Designing a nanobody against a HicB family antitoxin

A small protein rich in both acidic and nonpolar residues poses a chemical problem. Covering nonpolar surface releases water favourably, but covering a charge or a backbone polar group is costly unless it finds a new partner. Our target, a type II toxin-antitoxin system HicB family antitoxin from Chloroflexota (possibly one domain of it), has this mixed character.

Target sequence: MTQRFAISVALDDYGHLTGSVPALEGCAATGRDMEEMLERLEEEVKLQLTDRGEIDGDIELVGYDIRVV

Starting nanobody: QVQLVESGGGLVQAGGSLRLSCAASGSTDSILLMGWYRQAPGKERELVAAIFIEVGEAYYADSVKGRFTISRDNAKNTVYLQMNSLKPEDTAVYYCAAFVASSRKNYWGQGTQVTVSS

Modelled complex:
Amino acid sequence: MTQRFAISVALDDYGHLTGSVPALEGCAATGRDMEEMLERLEEEVKLQLTDRGEIDGDIELVGYDIRVV
Amino acid sequence: QVQLVESGGGLVQAGGSLRLSCAASGSTDSILLMGWYRQAPGKERELVAAIFIEVGEAYYADSVKGRFTISRDNAKNTVYLQMNSLKPEDTAVYYCAAFVASSRKNYWGQGTQVTVSS
């Protein structure tokens, strides 16, 4: 089963990209580019789902919502 | 596959201007974000400016706000970086980058040198 999570993306003042998952409170990651940030965010999602006993197969990050801070 | 070609770098006096161009070719339909990173000797690569291609929203590092402007062409496969009021600390190799959402990959150009002399 593929679990899909919408994400929000923002750029910080240091040129780093931050992604967050609104459906999972506190689930966020940063990276110096989109690839690095998404890799870290996917790992954070897996960790949080595993801690909750809710992991059920593959994870897919979708719906790249751009946030203006 | 996406190929990126930068141009427009060079040597300029402090206070001067340069315009960088980055043309994307190949499978460009899924490009979400294009931007410019720079790397000076002994420093980490840093994001300078980025534009989300479909919505046109642009972001700038604080160090370049008010001096640099990122824009895109009508076909949304070329981005430009207008660099005004250049300072010696802007000296770096500037890399164009494009993030392709469908493959979740960054593609990088070969870089163009910008040198600002005092």

Every structure and binding outcome here is computed, not measured. Residues are numbered sequentially along each chain, not by an antibody scheme. Each candidate carries substitutions in the nanobody and is compared with the parent sequence, the best design so far. The first parent has no reliably predicted position on the target.

Q: If we make N106V in CDR3, do we lose affinity?

A: Yes, predicted affinity falls. Neither the asparagine nor the valine version docks convincingly, so contacts cannot tell us why. We keep the parent.

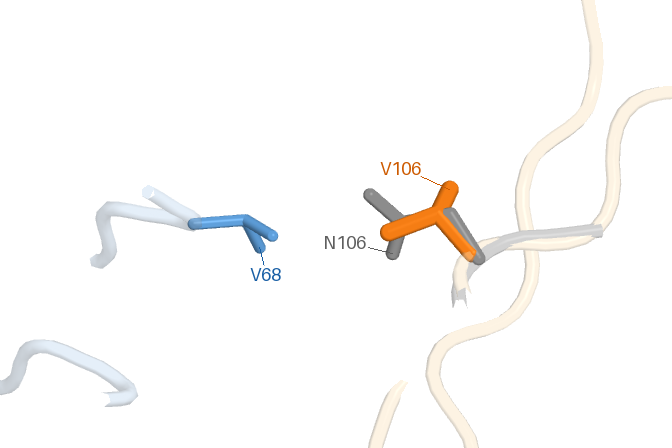
N106V near target Val68, with the old binder laid onto the new pose; old side chains are gray, new ones orange and target residues blue. Only one of the repeated predictions is pictured each time, with dashes for its possible hydrogen bonds; the description keeps to bonds found in a majority of the models.

Q: Does F99R+K105S+N106S compromise recognition of the target?

A: Yes, modelled recognition is compromised. CDR3 loses an aromatic ring and has a positive charge relocated, but with no dependable pose we cannot say which matters.

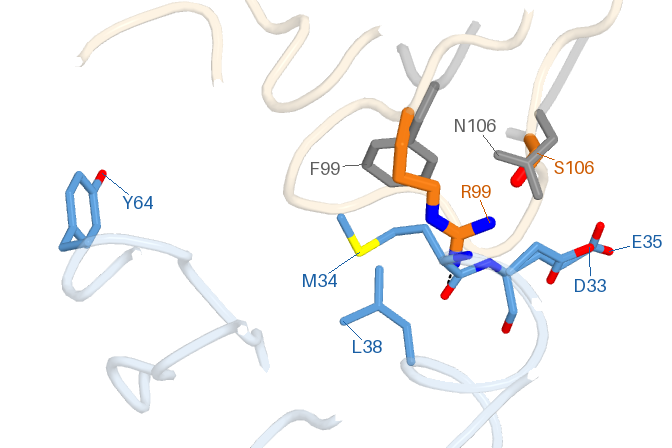
F99R and N106S with target Asp33, Met34, Glu35, Leu38 and Tyr64.

Q: How would you characterise the effect of Y59W+R104W+N106H on binding?

A: Unfavourable: predicted binding suffers. New rings in CDR2 and CDR3 leave the docking uncertain, and the parent stays.

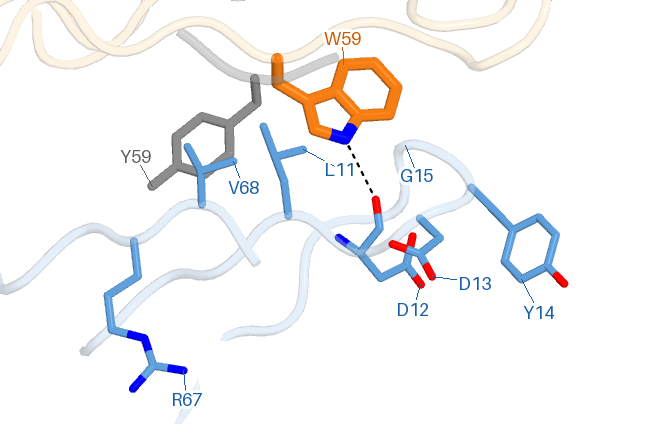
Y59W with target Leu11 to Gly15, Arg67 and Val68.

Q: If we make L32W+F99L+N106S, do we lose affinity?

A: Yes, computed affinity drops. CDR1 gains bulk and CDR3 sheds some, yet there are still no trustworthy contacts to interpret.

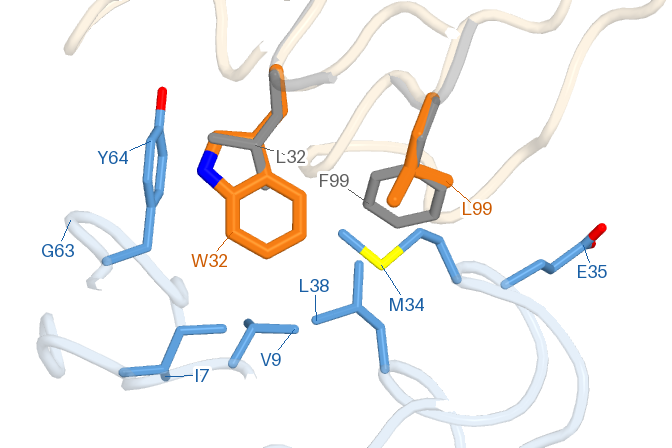
L32W and F99L near target Val9, Met34, Leu38 and Tyr64, with the old binder laid onto the new pose.

Q: Does L33Y+F52H+Y59I compromise recognition?

A: Yes, recognition is predicted to worsen. These CDR1 and CDR2 substitutions also leave the nanobody without a settled position, so the cause is unclear.

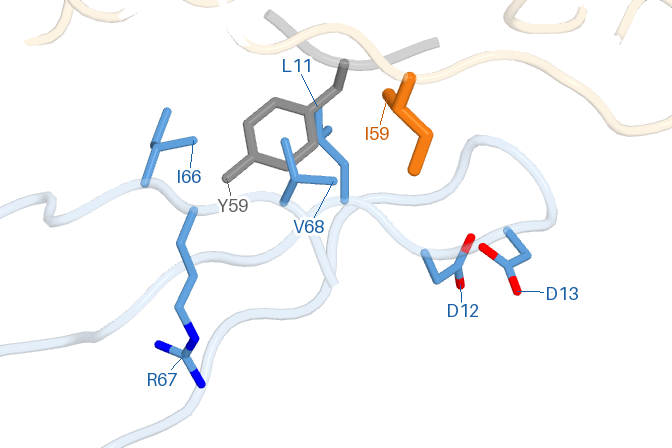
Y59I with target Leu11 to Asp13 and Ile66 to Val68.

Q: What is the effect of K105N+N106R on binding?

A: Unfavourable: modelled binding suffers. Moving a positive charge one step along CDR3 yields no credible pose, and we retain the starting sequence.

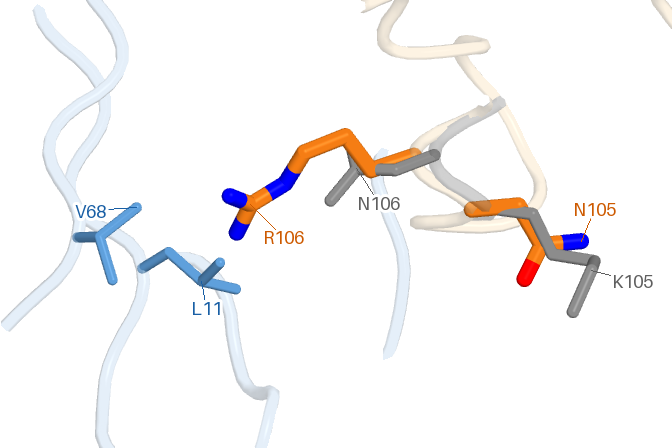
K105N and N106R near target Leu11 and Val68, with the old binder laid onto the new pose.

Q: If we make A101T, do we lose affinity?

A: No, we are predicted to gain it, and a confident pose appears. In CDR3, the binder's Thr101 rests against target Tyr64. Threonine is larger than alanine and branches near the backbone, so it may both meet the ring and steady the loop. This candidate becomes the parent.

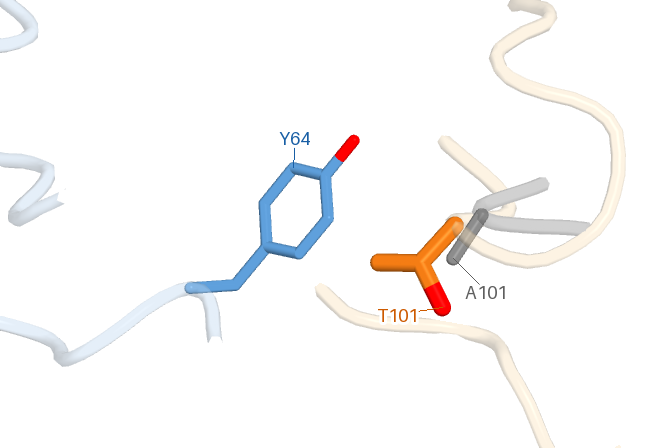
A101T with target Tyr64.

Q: Does F52W+E57Y compromise recognition?

A: No, predicted recognition improves greatly. In CDR2, Phe52 contacts target Leu11 and Ile66, while Trp52 also reaches Val9, Ala10 and Leu17. Binder Tyr57 keeps the glutamate's contact with target Val68 and adds Ile66. A broader ring and one less acid plausibly suit this nonpolar surface, though their shares cannot be separated. Both are carried forward.

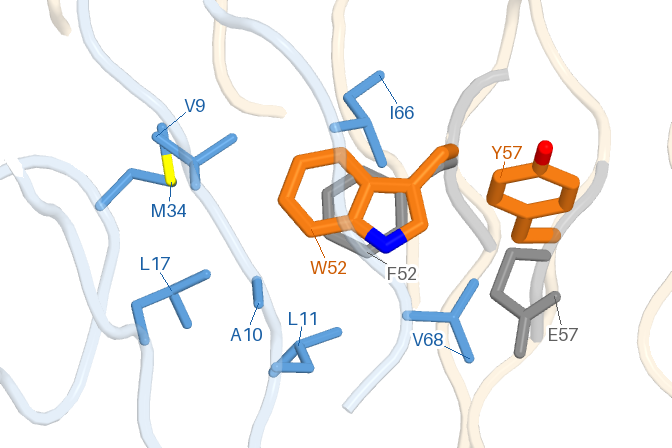
F52W and E57Y with target Val9 to Leu11, Leu17, Ile66 and Val68.

Q: How would you characterise the effect of L32I+Y57F+Y59S?

A: Strongly unfavourable: predicted binding suffers badly. Binder Ile32 keeps target Tyr64 but loses Ile66, and Phe57 loses Val68 and only grazes Ile66. Ser59 keeps target Leu11 but gives up the tyrosine's packing and backbone hydrogen bond at Gly15.

Binder Trp52 also loses much of its reach, and binder Asp62 approaches the like-charged target Asp13. New contacts from binder Leu33 and Leu47 apparently cannot compensate, so the parent stays.

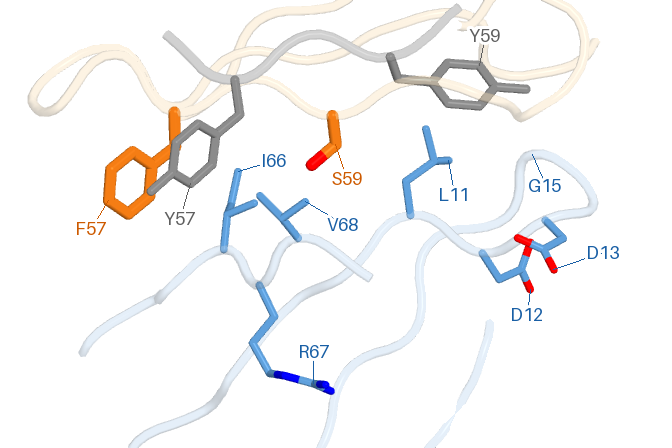
Y57F and Y59S with target Leu11 to Asp13, Gly15 and Ile66 to Val68.

Q: If we make Y59W+S103T+R104K, do we lose affinity?

A: No, computed affinity rises. Like the tyrosine, binder Trp59 lies against target Leu11 and Gly15, but it adds Tyr14 and moves its hydrogen bond from the backbone of Gly15 to that of Asp12. Framework Leu47 gains a contact with target Leu11.

In CDR3, Lys104 trades the arginine's packing on target Leu38 and salt bridge to Glu42 for a hydrogen bond to the Leu61 backbone. Position 103 has no consistent contact either way. Wider coverage of the target's loop may help, but the gain belongs to the trio, which we adopt.

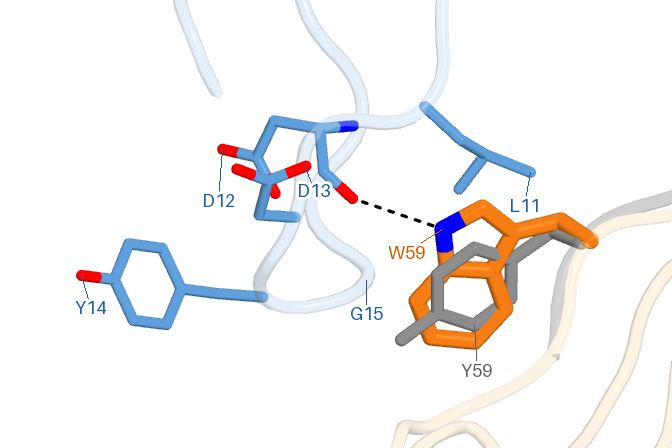
Y59W with target Leu11 to Gly15.

Q: Does V55I+A58L+N106V compromise recognition?

A: No, modelled recognition improves. The extra carbon of binder Ile55 turns a glancing touch on target Ile66 into real packing, while position 58 stays without a steady partner. Binder Val106 gives up the asparagine's hydrogen bond to target Asp33, keeps its backbone bond to Glu35, and now nestles against Asp33, Met34 and Glu35. Binder Lys105 also settles onto target Glu35.

N106V alone is unfavourable in the starting sequence, so its value may depend on an established pose or on its companions. All three enter the parent.

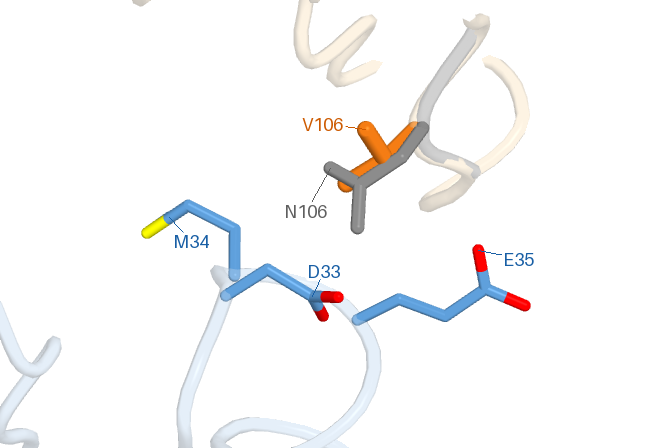
N106V with target Asp33, Met34 and Glu35.

Q: What is the effect of W52F+W59Y+K104R on binding?

A: Unfavourable: predicted binding falls sharply. Binder Phe52 retreats to target Leu11 and Ile66, and Tyr59 loses Tyr14. Binder Arg104 regains the salt bridge to target Glu42 but forfeits the lysine's hydrogen bonds to Leu61 and Tyr64, and Lys105 stops packing against Glu35. One salt bridge seems a poor exchange for so much, and we keep the parent.

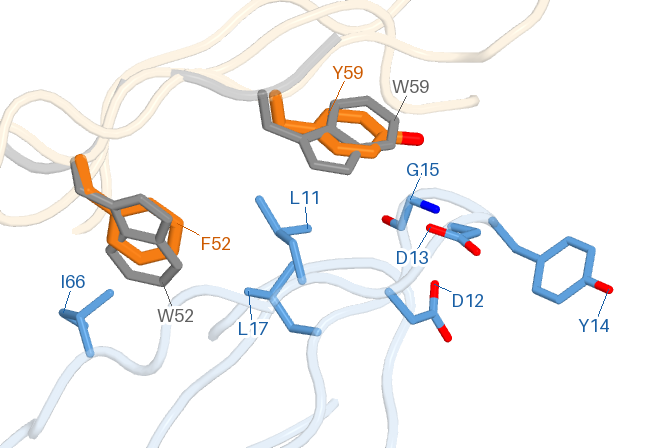
W52F and W59Y with target Leu11 to Gly15, Leu17 and Ile66.

Q: If we make L33Y+I55V, do we lose affinity?

A: Yes, a great deal by prediction. Binder Leu33 only brushes target Leu17 and Met34, whereas Tyr33 presses on Met34. Binder Val55 barely reaches target Ile66, though Tyr57 picks up that contact. Binder Leu32, Leu47 and Trp52 lose target Ile66, Leu11 and Val9 respectively, suggesting that the pair disturbs the surrounding fit. Neither is kept.

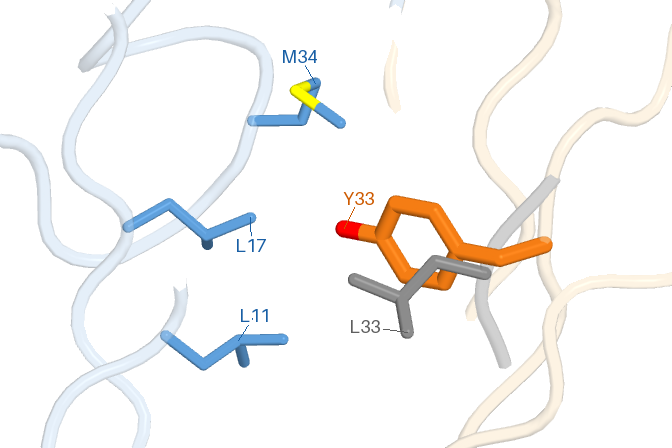
L33Y with target Leu11, Leu17 and Met34.

Q: Does L33M+W52Y+V106L compromise recognition?

A: Yes, severely in the model. Binder Met33 finds no stable partner, Tyr52 covers only target Leu11 and Ile66, as phenylalanine does, and Leu106 retains only Asp33, losing the backbone bond to Glu35. Binder Leu32 and Lys105 lose packing, and framework Tyr37 loses its hydrogen bond to the backbone of target Arg32. Similar chemistry seems insufficient when the shape differs, and the parent stands.

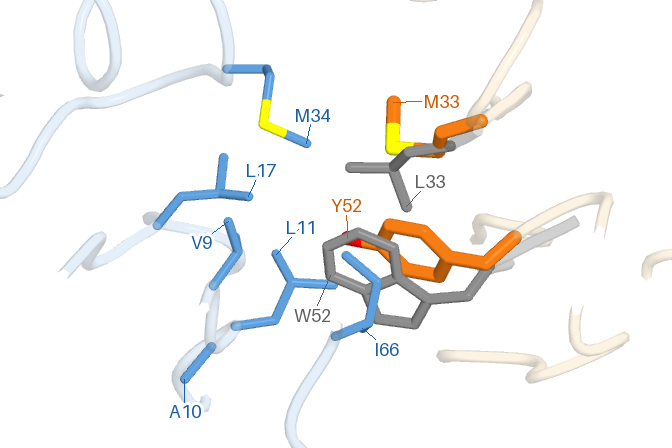
L33M and W52Y with target Val9 to Leu11, Leu17, Met34 and Ile66.

Q: How would you characterise the effect of L33K?

A: Strongly unfavourable: predicted binding suffers and the confident pose disappears. This single substitution shows that a lightly touching residue can matter greatly. A charge beside target Leu17 and Met34 is probably costly to bury, although leucine may also support the binder's own shape. Leu33 stays.

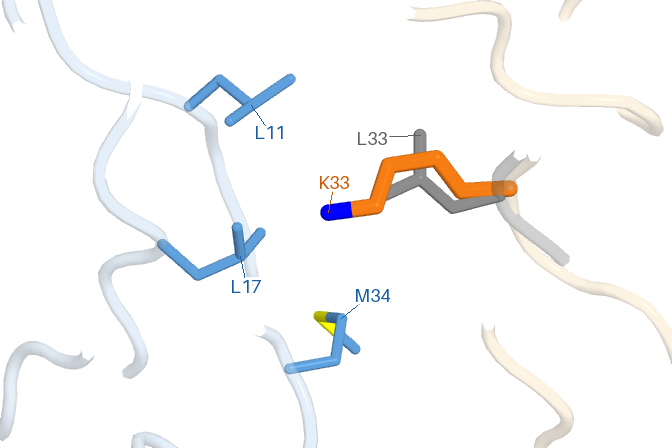
L33K near target Leu11, Leu17 and Met34, with the variant laid onto the earlier design's pose.

Q: If we make L32R+F99G, do we lose affinity?

A: Yes, computed affinity falls steeply, and no reliable pose remains. In the parent, binder Leu32 lies against target Tyr64 and Ile66, and Phe99 against Met34, Leu38 and Tyr64. Adding a charge and removing a ring could each spoil this nonpolar cluster, so both original residues stay.

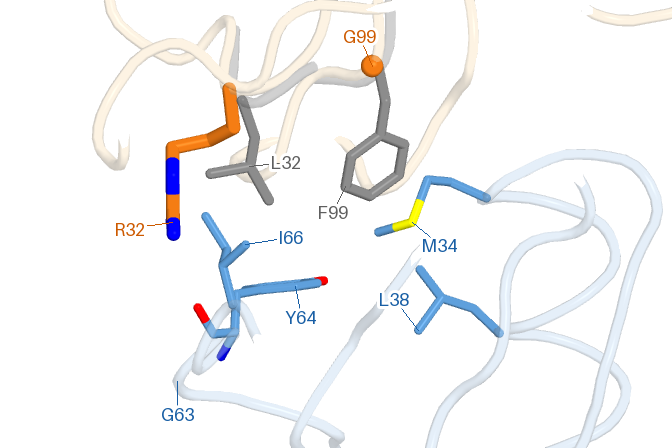
L32R and F99G near target Met34, Leu38, Tyr64 and Ile66, with the variant laid onto the earlier design's pose.

Q: Does I55V+Y57R+K104P compromise recognition?

A: Yes, predicted recognition is much worse and docking becomes uncertain. The candidate shortens the side chain facing target Ile66 and puts a charge where tyrosine meets Val68. Proline also cannot donate the lysine's hydrogen bonds to target Leu61 and Tyr64. Any of these could contribute, and none is kept.

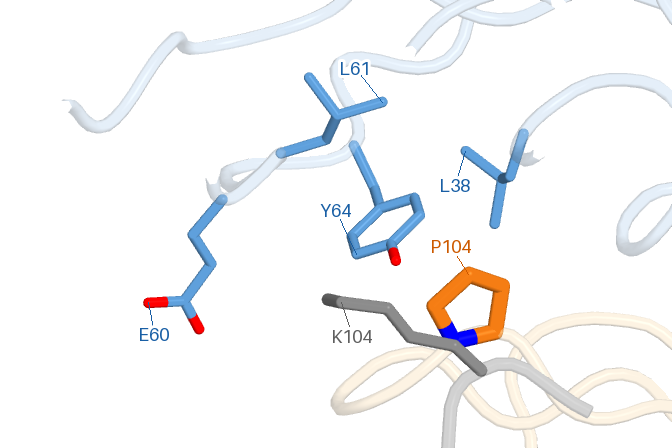
K104P near target Leu38, Glu60, Leu61 and Tyr64, with the variant laid onto the earlier design's pose.

Q: What is the effect of I55Y+F99Y on binding?

A: Unfavourable: modelled binding is far weaker. Binder Tyr55 moves from target Ile66 to Tyr64, while Tyr99 keeps Met34 and Leu38 but loses Tyr64. Binder Tyr57 gains target Ile66, but Trp52 loses Ala10 and Lys105 its packing on Glu35. The added bulk and hydroxyl groups may upset a close fit, and the parent stays.

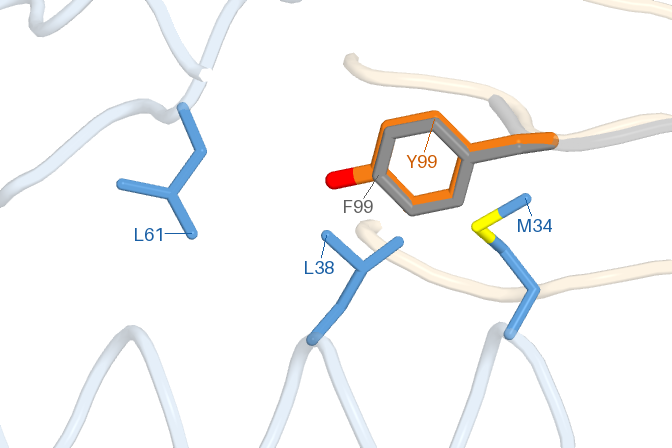
F99Y with target Met34, Leu38 and Leu61, with the old binder laid onto the new pose.

Q: If we make L32P+T101I+K104V, do we lose affinity?

A: Yes, the predicted loss is large, with no dependable pose left. All three parent residues touch target Tyr64, Leu32 and Thr101 by packing and Lys104 by hydrogen bonding. Changing them together probably undermines that anchor, and proline may also distort CDR1. We keep the parent.

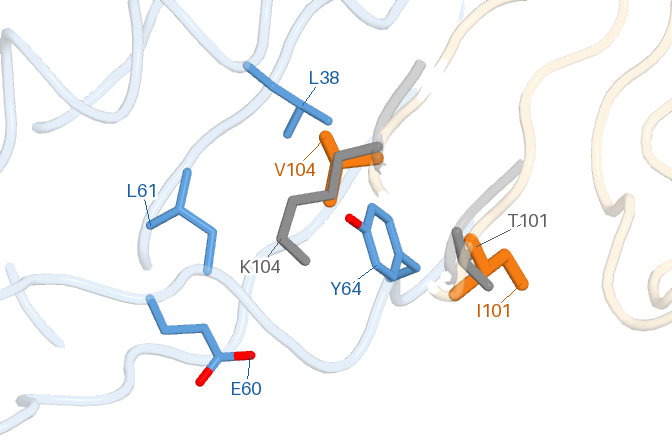
T101I and K104V near target Leu38, Glu60, Leu61 and Tyr64, with the variant laid onto the earlier design's pose.

The best design overall is therefore the parent carrying F52W+V55I+E57Y+A58L+Y59W+A101T+S103T+R104K+N106V. Its modelled interface is confident, and it is predicted to bind far better than the start.

Final nanobody: QVQLVESGGGLVQAGGSLRLSCAASGSTDSILLMGWYRQAPGKERELVAAIWIEIGYLWYADSVKGRFTISRDNAKNTVYLQMNSLKPEDTAVYYCAAFVTSTKKVYWGQGTQVTVSS

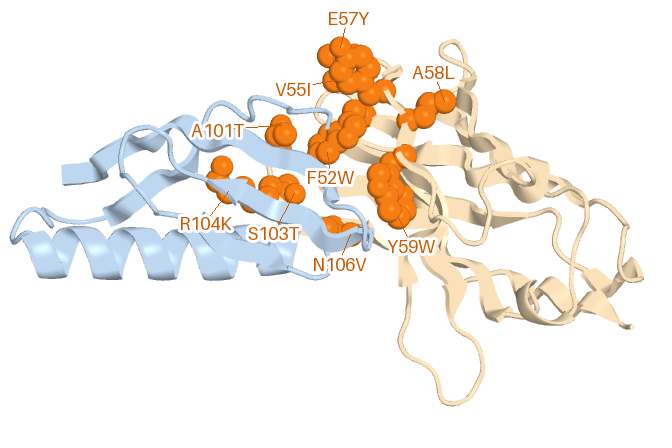
The final complex, with the target pale blue, the binder pale orange and side chains that differ from the start as orange spheres.

What does this target want? The predictions favour broad, well-fitted nonpolar coverage. In CDR2, that means tryptophan at 52 across target Val9, Ala10, Leu11, Leu17 and Ile66, isoleucine at 55 on Ile66, and tyrosine at 57 on Val68. Tryptophan at 59 covers the target's Leu11 to Gly15 turn and bonds to its backbone, with framework Leu47 alongside. Binder Leu32, Phe99 and Thr101 surround target Tyr64, and Phe99 also reaches Met34 and Leu38.

The favoured polar contacts often use the target's backbone: binder Tyr37 bonds to Arg32, Lys104 to Leu61 (and also to Tyr64), and the main chain of compact Val106 to Glu35. Binder Lys105 adds a salt bridge to target Glu35.

The predictions argue against lysine at binder position 33 and, less directly, against charges at 32 and 57, smaller side chains at 52, 55, 59 and 99, and tyrosine at 55 or 99. Most of these substitutions come in groups, so the overall pattern is better supported than any single preference.